Researcher: The target is a polyketide cyclase from an unclassified Frigoribacterium, possibly just one domain.

Target sequence: MPLQPVQRNLDLTTSLPPHEVAGRVADFLHELTHRPTTTARTGIVKAGSRLAYRIVGGVMNAGKKRLPMIVSWSITENGSGSGIHLEMKSDEGTYGFATRWHYQAYEQRFTQLERNLQSRFA

Starting binder, 69 residues: DEELEKKLVKEYDKEGKKLFDYLVKQGYSDDDIYKEMAKFDLKMAKKFKKNYGVDFEGVEELEAFVENN

This is the structural model for those sequences.
Amino acid sequence: MPLQPVQRNLDLTTSLPPHEVAGRVADFLHELTHRPTTTARTGIVKAGSRLAYRIVGGVMNAGKKRLPMIVSWSITENGSGSGIHLEMKSDEGTYGFATRWHYQAYEQRFTQLERNLQSRFA
Amino acid sequence: DEELEKKLVKEYDKEGKKLFDYLVKQGYSDDDIYKEMAKFDLKMAKKFKKNYGVDFEGVEELEAFVENN
């Protein structure tokens, strides 16, 4: 039976205009991916490494930063500010055989990333 | 290299699943399975480095864990 993907959805509202929100989301994505990112109001990126997580992720804390994931976002304009919708979804690929540890690792990492993103709009 | 990474993931999963399923069938505890899978991970890291020149950040920590468990 295939594993159900781990997913985290985040919805925020802010008084900031959409271009400033896009900049802050781009900063978050840059820190996550270690790559230049776009200031587009919508998009999708991949982060992490399926191979690295398999080799070093089960035991080593360094491997948890390599958790493969897909992140998508959309920024909407409302009359006095902006809305942000962001989704993080596990991207481990094939069905994993040590699934309990994978679920725990993703939940912990997604909670950390959610708090990080929220802190940029506090 | 994306194509190489896909190949190595497939190789890892094929061999890793066989070991995991065997350990479960033999009645190993979760802790013992975790330790045996760590030994397998280290073996695969060395194999992938030898055969394809791929290095993994964190292998020293993995090696220390295996030596102490």
């Amino acid at each position: 039976m295939p594993l159900q993907p781990v997913q985290r959805n985040l919805d925020l509202t802010t008084s900031l205009p959409p271009h400033e929100v896009a900049g802050r989301v781009a900063d978050f994505l840059h820190e996550l991916t270690h790559r230049p990112t776009t200031t587009a109001r919508t998009g999708i990126v991949k982060a992490g490494s399926r191979l690295a997580y398999r080799i070093v992720g089960g035991v080593m804390n360094a491997g948890k930063k390599r958790l493969p994931m897909i992140v998508s976002w959309s920024i909407t304009e409302n009359g006095s500010g902006s809305g942000i919708h962001l989704e993080m979804k596990s991207d481990e690929g094939t069905y994993g055989f040590a699934t309990r540890w994978h679920y725990q690792a993703y939940e912990q990492r997604f909670t950390q990333l959610e708090r990080n993103l929220q802190s940029r709009f506090a | 290299d994306e194509e190489l990474e896909k190949k190595l993931v497939k190789e890892y999963d094929k061999e890793g699943k066989k070991l995991f399923d065997y350990l479960v069938k033999q009645g190993y505890s979760d802790d013992d399975i975790y330790k045996e899978m760590a030994k397998f991970d280290l073996k695969m890291a060395k194999k992938f480095k030898k055969n394809y020149g791929v290095d993994f950040e964190g292998v020293e920590e993995l090696e220390a864990f295996v030596e102490n468990n």

Where is the site?

Modeller: It spans the target's helical residues Arg50, Leu51, Ala52, Arg54, Ile55 and Trp101, plus loop residues including Ser49, Val59, Phe97 and Arg100. Every structure here, and every judgment of whether binding rises, falls or holds, is computed rather than measured. Each variant builds on the reference, the best design so far.

Researcher: D41L/E61M changes binder Asp41 in helix 2, against target Ile55, and Glu61 in helix 3, against target Met60. Is it worth pursuing for binding?

Modeller: No, predicted binding is far worse. No reliable pose emerges, so contacts can't explain why.

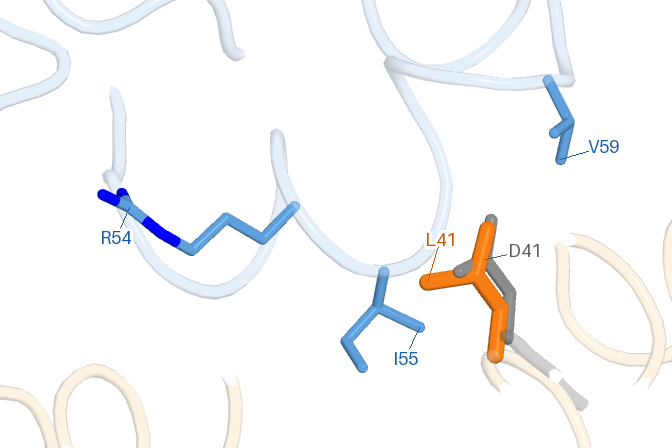
D41L near target Arg54, Ile55 and Val59, with the old side chain gray, the new orange and the target blue. Dashes in these pictures mark polar contacts in a single prediction; only those that persist from model to model count as bonds in the text.

Researcher: Binder Phe20 in helix 1 touches target Phe97, and Asp30 in helix 2 salt-bridges target Arg100. Up, down or flat after F20Y/D30Y?

Modeller: Up, in the prediction, making this the reference. Tyr20 keeps the aromatic contact, while Tyr30 hydrogen-bonds to Arg100's backbone. Either could be responsible.

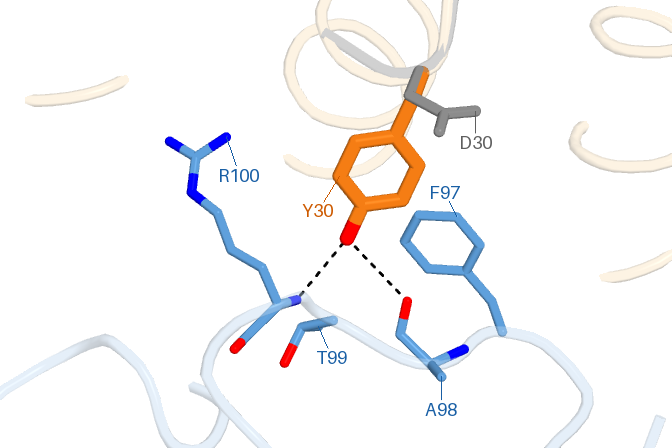
D30Y near target Phe97, Ala98, Thr99 and Arg100, with the old binder laid onto the new pose.

Researcher: Is L8H/F65Y predicted to bind more strongly? Binder Leu8 rests on target Leu51, and Phe65 on target Met60.

Modeller: No, it appears far weaker. Both contacts persist, and Tyr65 also reaches target Val59. Perhaps these greasy partners suit the more polar side chains poorly.

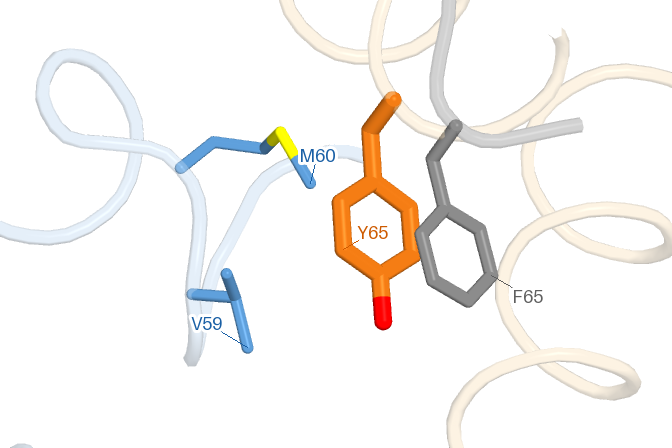
F65Y beside target Val59 and Met60.

Researcher: Binder loop residue Glu57 grazes target Val56 and Ala62, while Glu61 touches target Met60 and hydrogen-bonds to Asn61's backbone. Would E57R/E61D hurt the grip?

Modeller: Yes, severely, by prediction. The binder's placement becomes uncertain. Added positive charge may sit badly near an arginine-rich site, but shortening Glu61 could also matter.

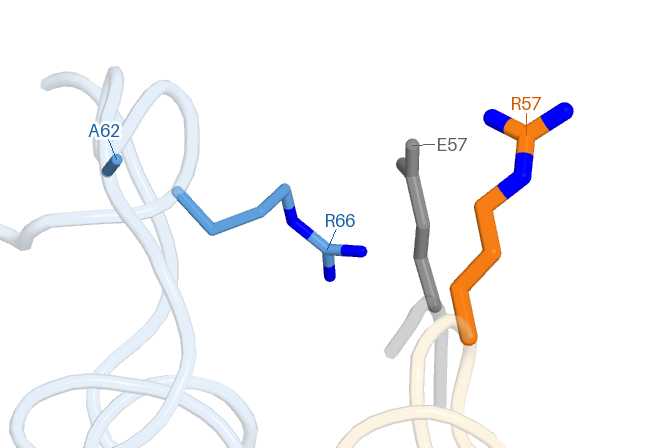
E57R near target Ala62 and Arg66.

Researcher: Is L8I/A45T worth pursuing? Binder Leu8 contacts target Leu51, and Ala45 in helix 2 brushes target Ile55.

Modeller: No, computed binding is much worse, with no dependable pose. Both new residues are beta-branched, which may strain their helices.

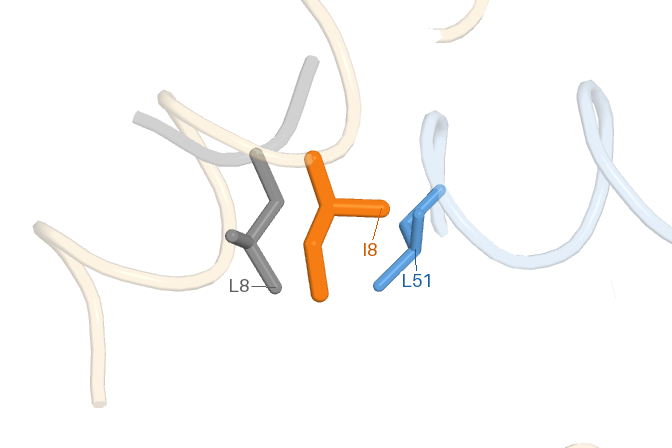
L8I beside target Leu51.

Researcher: Binder Tyr30 bonds to target Arg100's backbone, and Ile33 touches target Phe97. Up, down or flat after Y30D/I33L?

Modeller: Flat, as modelled, so the reference stays. Asp30 regains its salt bridge, Leu33 meets target Trp101, and binder Tyr12 and Lys17 pick up Phe97. The exchanges may roughly cancel.

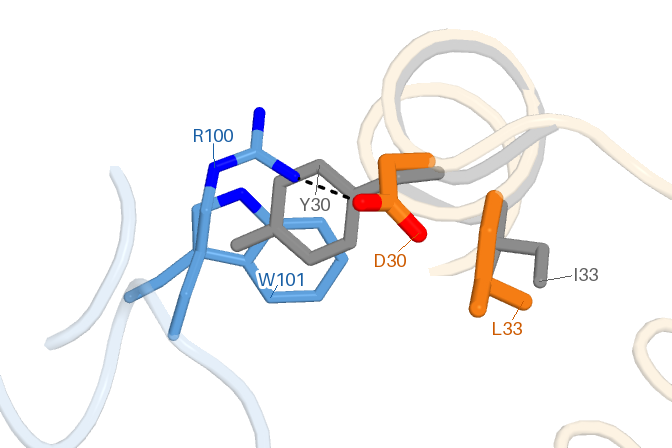
Y30D and I33L near target Arg100 and Trp101, with the old binder laid onto the new pose.

Researcher: Binder Tyr12 lies against target Arg54 and Ile55, hydrogen-bonding to Arg54's backbone. Loop residue Phe56 covers target Leu51, Ala52 and Ile55. Is Y12F/F56L predicted to bind more strongly?

Modeller: No, it appears much weaker and has no trustworthy pose. Phenylalanine lacks the hydroxyl for that hydrogen bond, a plausible cost, though Leu56 may contribute.

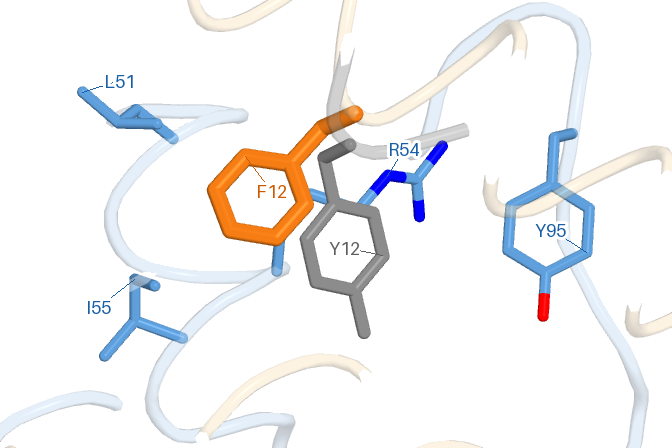
Y12F among target Leu51, Arg54, Ile55 and Tyr95.

Researcher: Binder Glu5 hydrogen-bonds to target Ser49 and the backbone of Arg50 and Leu51. Binder Leu62 touches target Ile55 and Met60. Would E5Q/L62E hurt the grip?

Modeller: Yes, the predicted loss is large, and the pose is unresolved. Glutamine probably accepts those bonds less well, while Glu62 would put charge against hydrophobic residues.

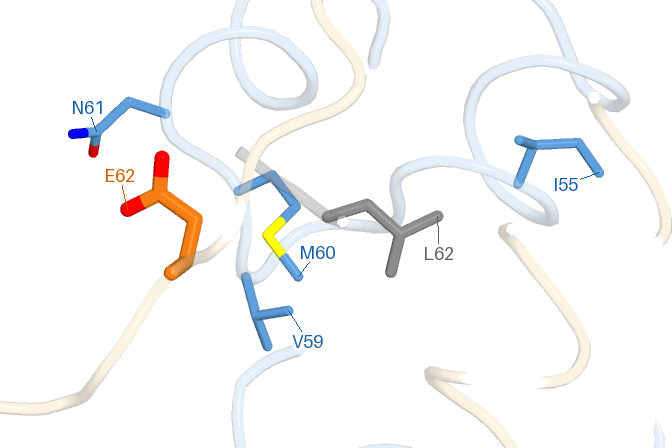
L62E near target Ile55, Val59, Met60 and Asn61, with the variant laid onto the earlier design's pose.

Researcher: Is V9E/Y30D worth pursuing? Binder Val9 contacts target Arg50, Leu51 and Arg54, and Tyr30 bonds to target Arg100's backbone.

Modeller: Not for binding, which is predicted to stay about level. Glu9 salt-bridges Arg50 and Arg54 but leaves Leu51, Glu5 loses a backbone bond, and Asp30 hardly reaches Arg100. These losses may offset the new bridges.

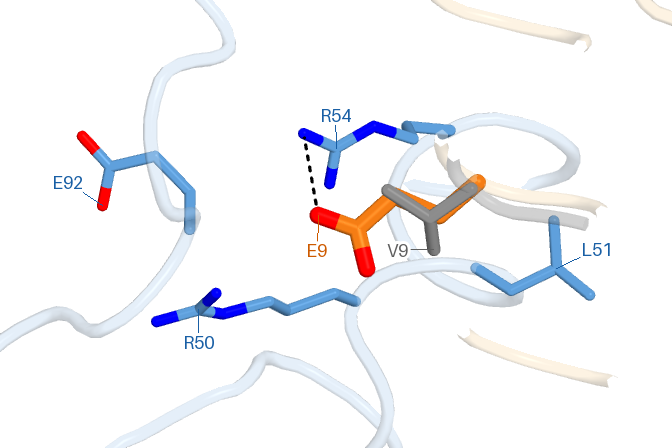
V9E near target Arg50, Leu51, Arg54 and Glu92.

Researcher: Y12F/F56Y again alters the binder's backbone bond to target Arg54 and its cover over target Leu51, Ala52 and Ile55. Up, down or flat?

Modeller: Sharply down in the prediction, without a credible pose. Both variants carrying Y12F fare badly, which suggests the hydroxyl matters, though neither isolates it.

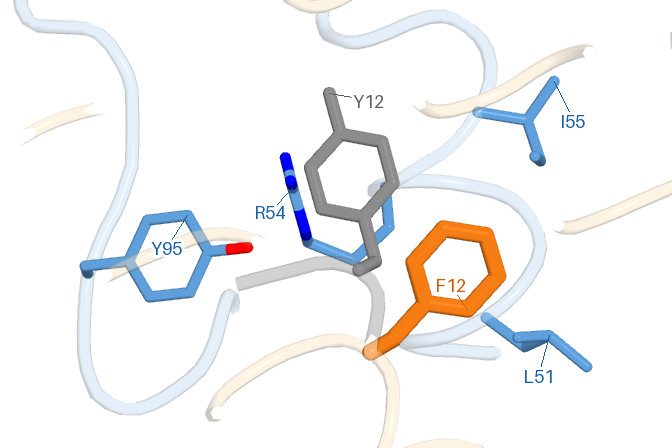
Y12F with target Leu51, Arg54, Ile55 and Tyr95.

Researcher: Binder Tyr34 touches target Val59, and Asp41 touches target Ile55. Is Y34E/D41N predicted to bind more strongly?

Modeller: Yes, it appears stronger and becomes the reference. Glu34 salt-bridges target Arg100, and Tyr30 now nestles against Thr99 and Arg100. Asn41 keeps Ile55 and bonds to target Arg54's backbone, plausibly because an amide can donate a hydrogen bond where a carboxylate cannot. Either mutation could drive the gain.

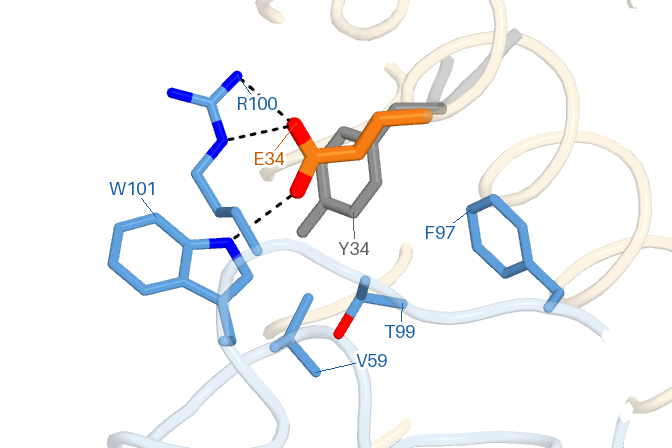
Y34E near target Val59, Phe97, Thr99, Arg100 and Trp101.

Researcher: Binder Glu5 bonds to target Ser49 and Leu51's backbone, and Asp13 salt-bridges target Arg54. Would E5M/D13W hurt the grip?

Modeller: Yes, greatly, as computed. No convincing pose remains, perhaps because two acids with polar partners become hydrophobic.

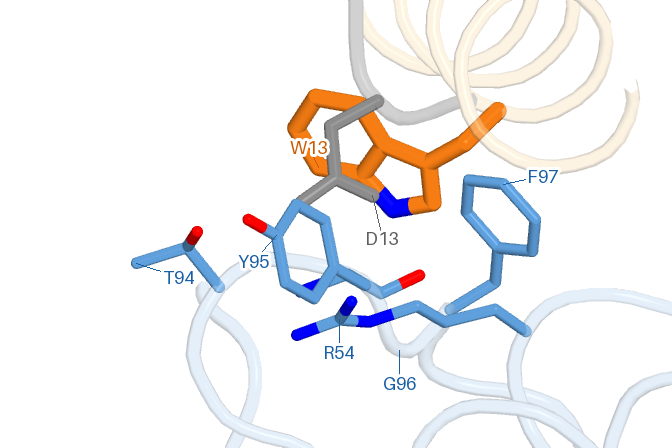
D13W near target Arg54, Thr94, Tyr95, Gly96 and Phe97.

Researcher: Is E5L/L62F worth pursuing? Binder Glu5 makes those same bonds, and Leu62 now touches target Val59.

Modeller: No, predicted binding is worse. Leu5 only skims target Leu51, Phe62 meets target Val56 and Met60, and binder Tyr30 loses backbone bonds. The new packing probably cannot repay the lost hydrogen bonds.

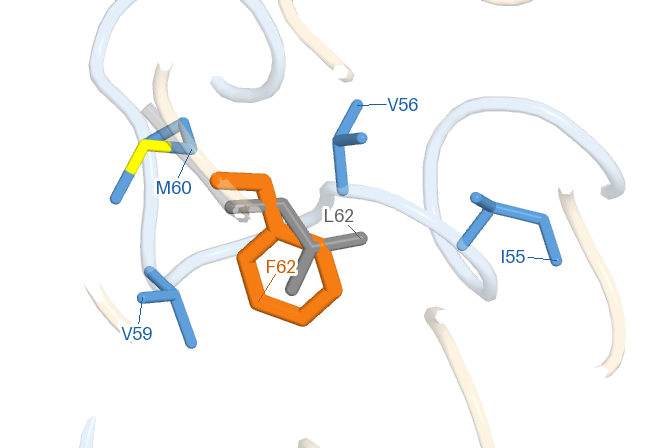
L62F near target Ile55, Val56, Val59 and Met60.

Researcher: Binder Asp13 pairs with target Arg54, while Tyr30 lies along target Ala98, Thr99 and Arg100, bonding to their backbone. Up, down or flat after D13N/Y30L?

Modeller: Down, by prediction. Asn13 hydrogen-bonds to Arg54 and target Thr94's backbone but forms no salt bridge, and Leu30 finds no lasting partner. Both losses may count.

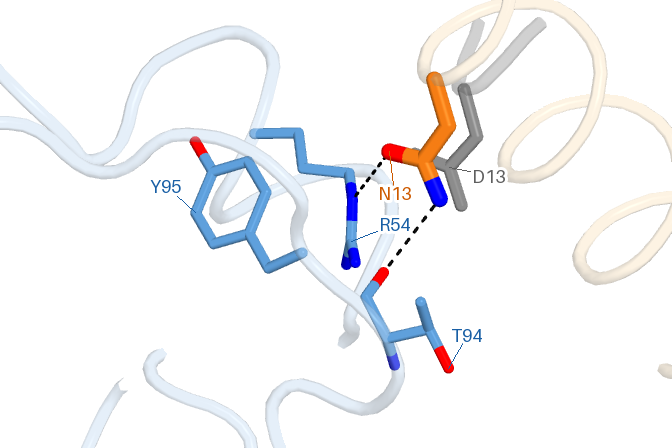
D13N near target Arg54, Thr94 and Tyr95.

Researcher: Binder Tyr12 now hydrogen-bonds to target Tyr95 as well as Arg54's backbone, and touches Ile55. Binder Met37 contacts target Phe97. Is Y12E/M37Y predicted to bind more strongly?

Modeller: No, it appears weaker. Tyr37 reaches Tyr95 and Phe97, and Glu12 salt-bridges Arg54, but position 12 gives up Ile55, Tyr95 and the backbone bond. Charge seems a poor substitute for tyrosine's ring and hydroxyl.

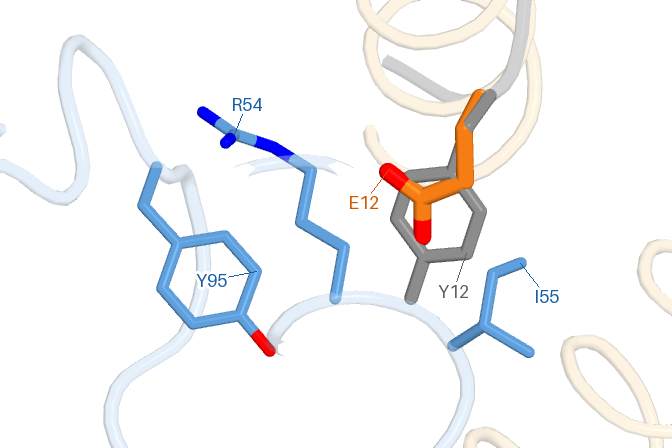
Y12E beside target Arg54, Ile55 and Tyr95.

Researcher: Binder Asn41 bonds to target Arg54's backbone and touches Ile55, while Phe65 rests on target Val59. Would N41V/F65Q hurt the grip?

Modeller: Yes, modelled binding falls steeply. Val41 keeps Ile55 but cannot make the bond, and Gln65 scarcely meets Val59 or Met60. Each position probably loses something useful.

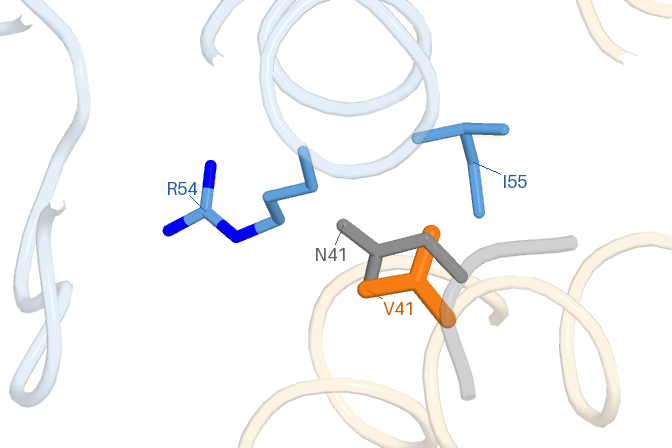
N41V beside target Arg54 and Ile55.

Researcher: Is E5V/D13S worth pursuing? It replaces the binder acids that engage target Ser49, Leu51 and Arg54.

Modeller: No, it is predicted to bind far worse and cannot be placed reliably. Every variant replacing either acid has declined, suggesting their carboxylates matter, although none changes one alone.

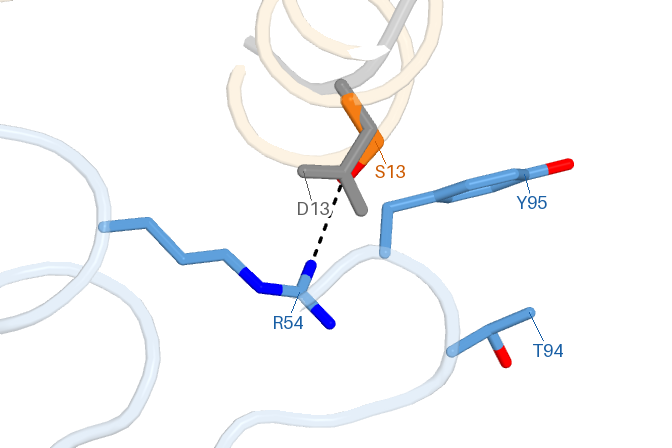
D13S near target Arg54, Thr94 and Tyr95.

Researcher: Binder Tyr30 follows target Ala98 through Arg100, and Phe56 covers target Leu51, Ala52 and Ile55. Up, down or flat after Y30E/F56I?

Modeller: Up, as computed, giving a new reference. Glu30 salt-bridges Arg100, and Ile56 keeps all three partners while adding target Val56. Binder Asn41 gains a bond to Ile55's backbone, and Lys17 meets target Phe97. Glutamate's reach and isoleucine's compact shape could both help.

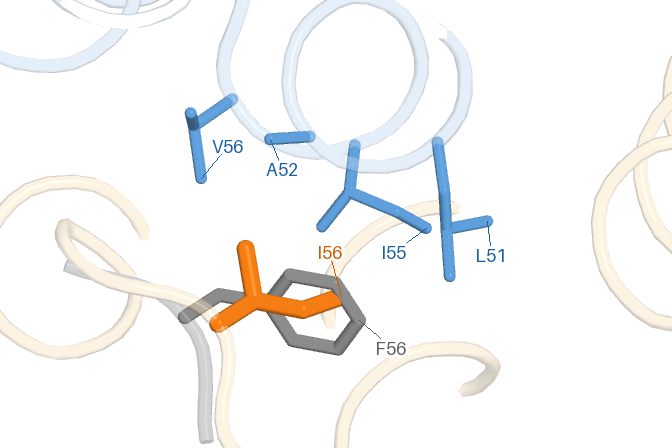
F56I among target Leu51, Ala52, Ile55 and Val56.

Researcher: Binder Lys17 touches target Phe97, and Ile56 contacts target Leu51, Ala52, Ile55 and Val56. Is K17L/I56F predicted to bind more strongly?

Modeller: No, it appears weaker. Leu17 touches target Gly96 and Phe97, but Phe56 misses Val56, and Asn41 loses its bond to Ile55. That hints that isoleucine fits better, though K17L may share the blame.

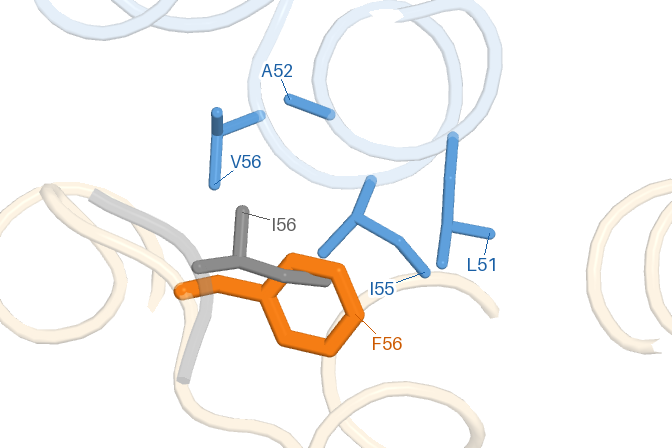
I56F among target Leu51, Ala52, Ile55 and Val56.

Researcher: Which design comes out best?

Modeller: The one carrying F20Y/D30E/Y34E/D41N/F56I. Its predicted binding is far better than the start's, and its interface is modelled with confidence.

Final sequence: DEELEKKLVKEYDKEGKKLYDYLVKQGYSEDDIEKEMAKFNLKMAKKFKKNYGVDIEGVEELEAFVENN

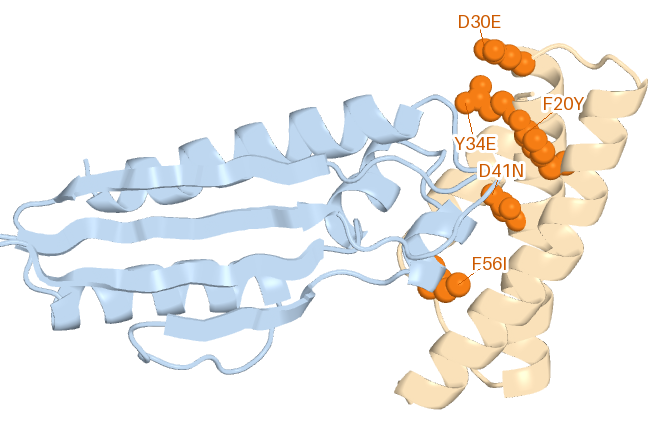
The final complex, with the target pale blue, the binder pale orange and side chains that differ from the start as orange spheres.

Researcher: What does this target want from a binder?

Modeller: With the caution that the mutations came in pairs, the predictions favor acids at three places: binder Glu5 by target Ser49 and the neighboring backbone, Asp13 by target Arg54, and Glu30, Asp31 and Glu34 around target Arg100. They also favor hydrogen-bond donors, binder Tyr12 and Asn41, facing the target backbone at Arg54 and Ile55.

Nonpolar packing completes the modelled interface. Binder Leu8, Val9, Phe48, Ile56 and Leu62 cover the target patch from Leu51 to Val56, while Tyr12, Lys17, Tyr20 and Met37 surround target Phe97.

The predictions discourage removing the acids at binder positions 5 and 13 or Tyr12's hydroxyl, making position 41 hydrophobic, and making 8, 62 or 65 more polar. An extra salt bridge brings no predicted gain in the variants where it displaces existing packing.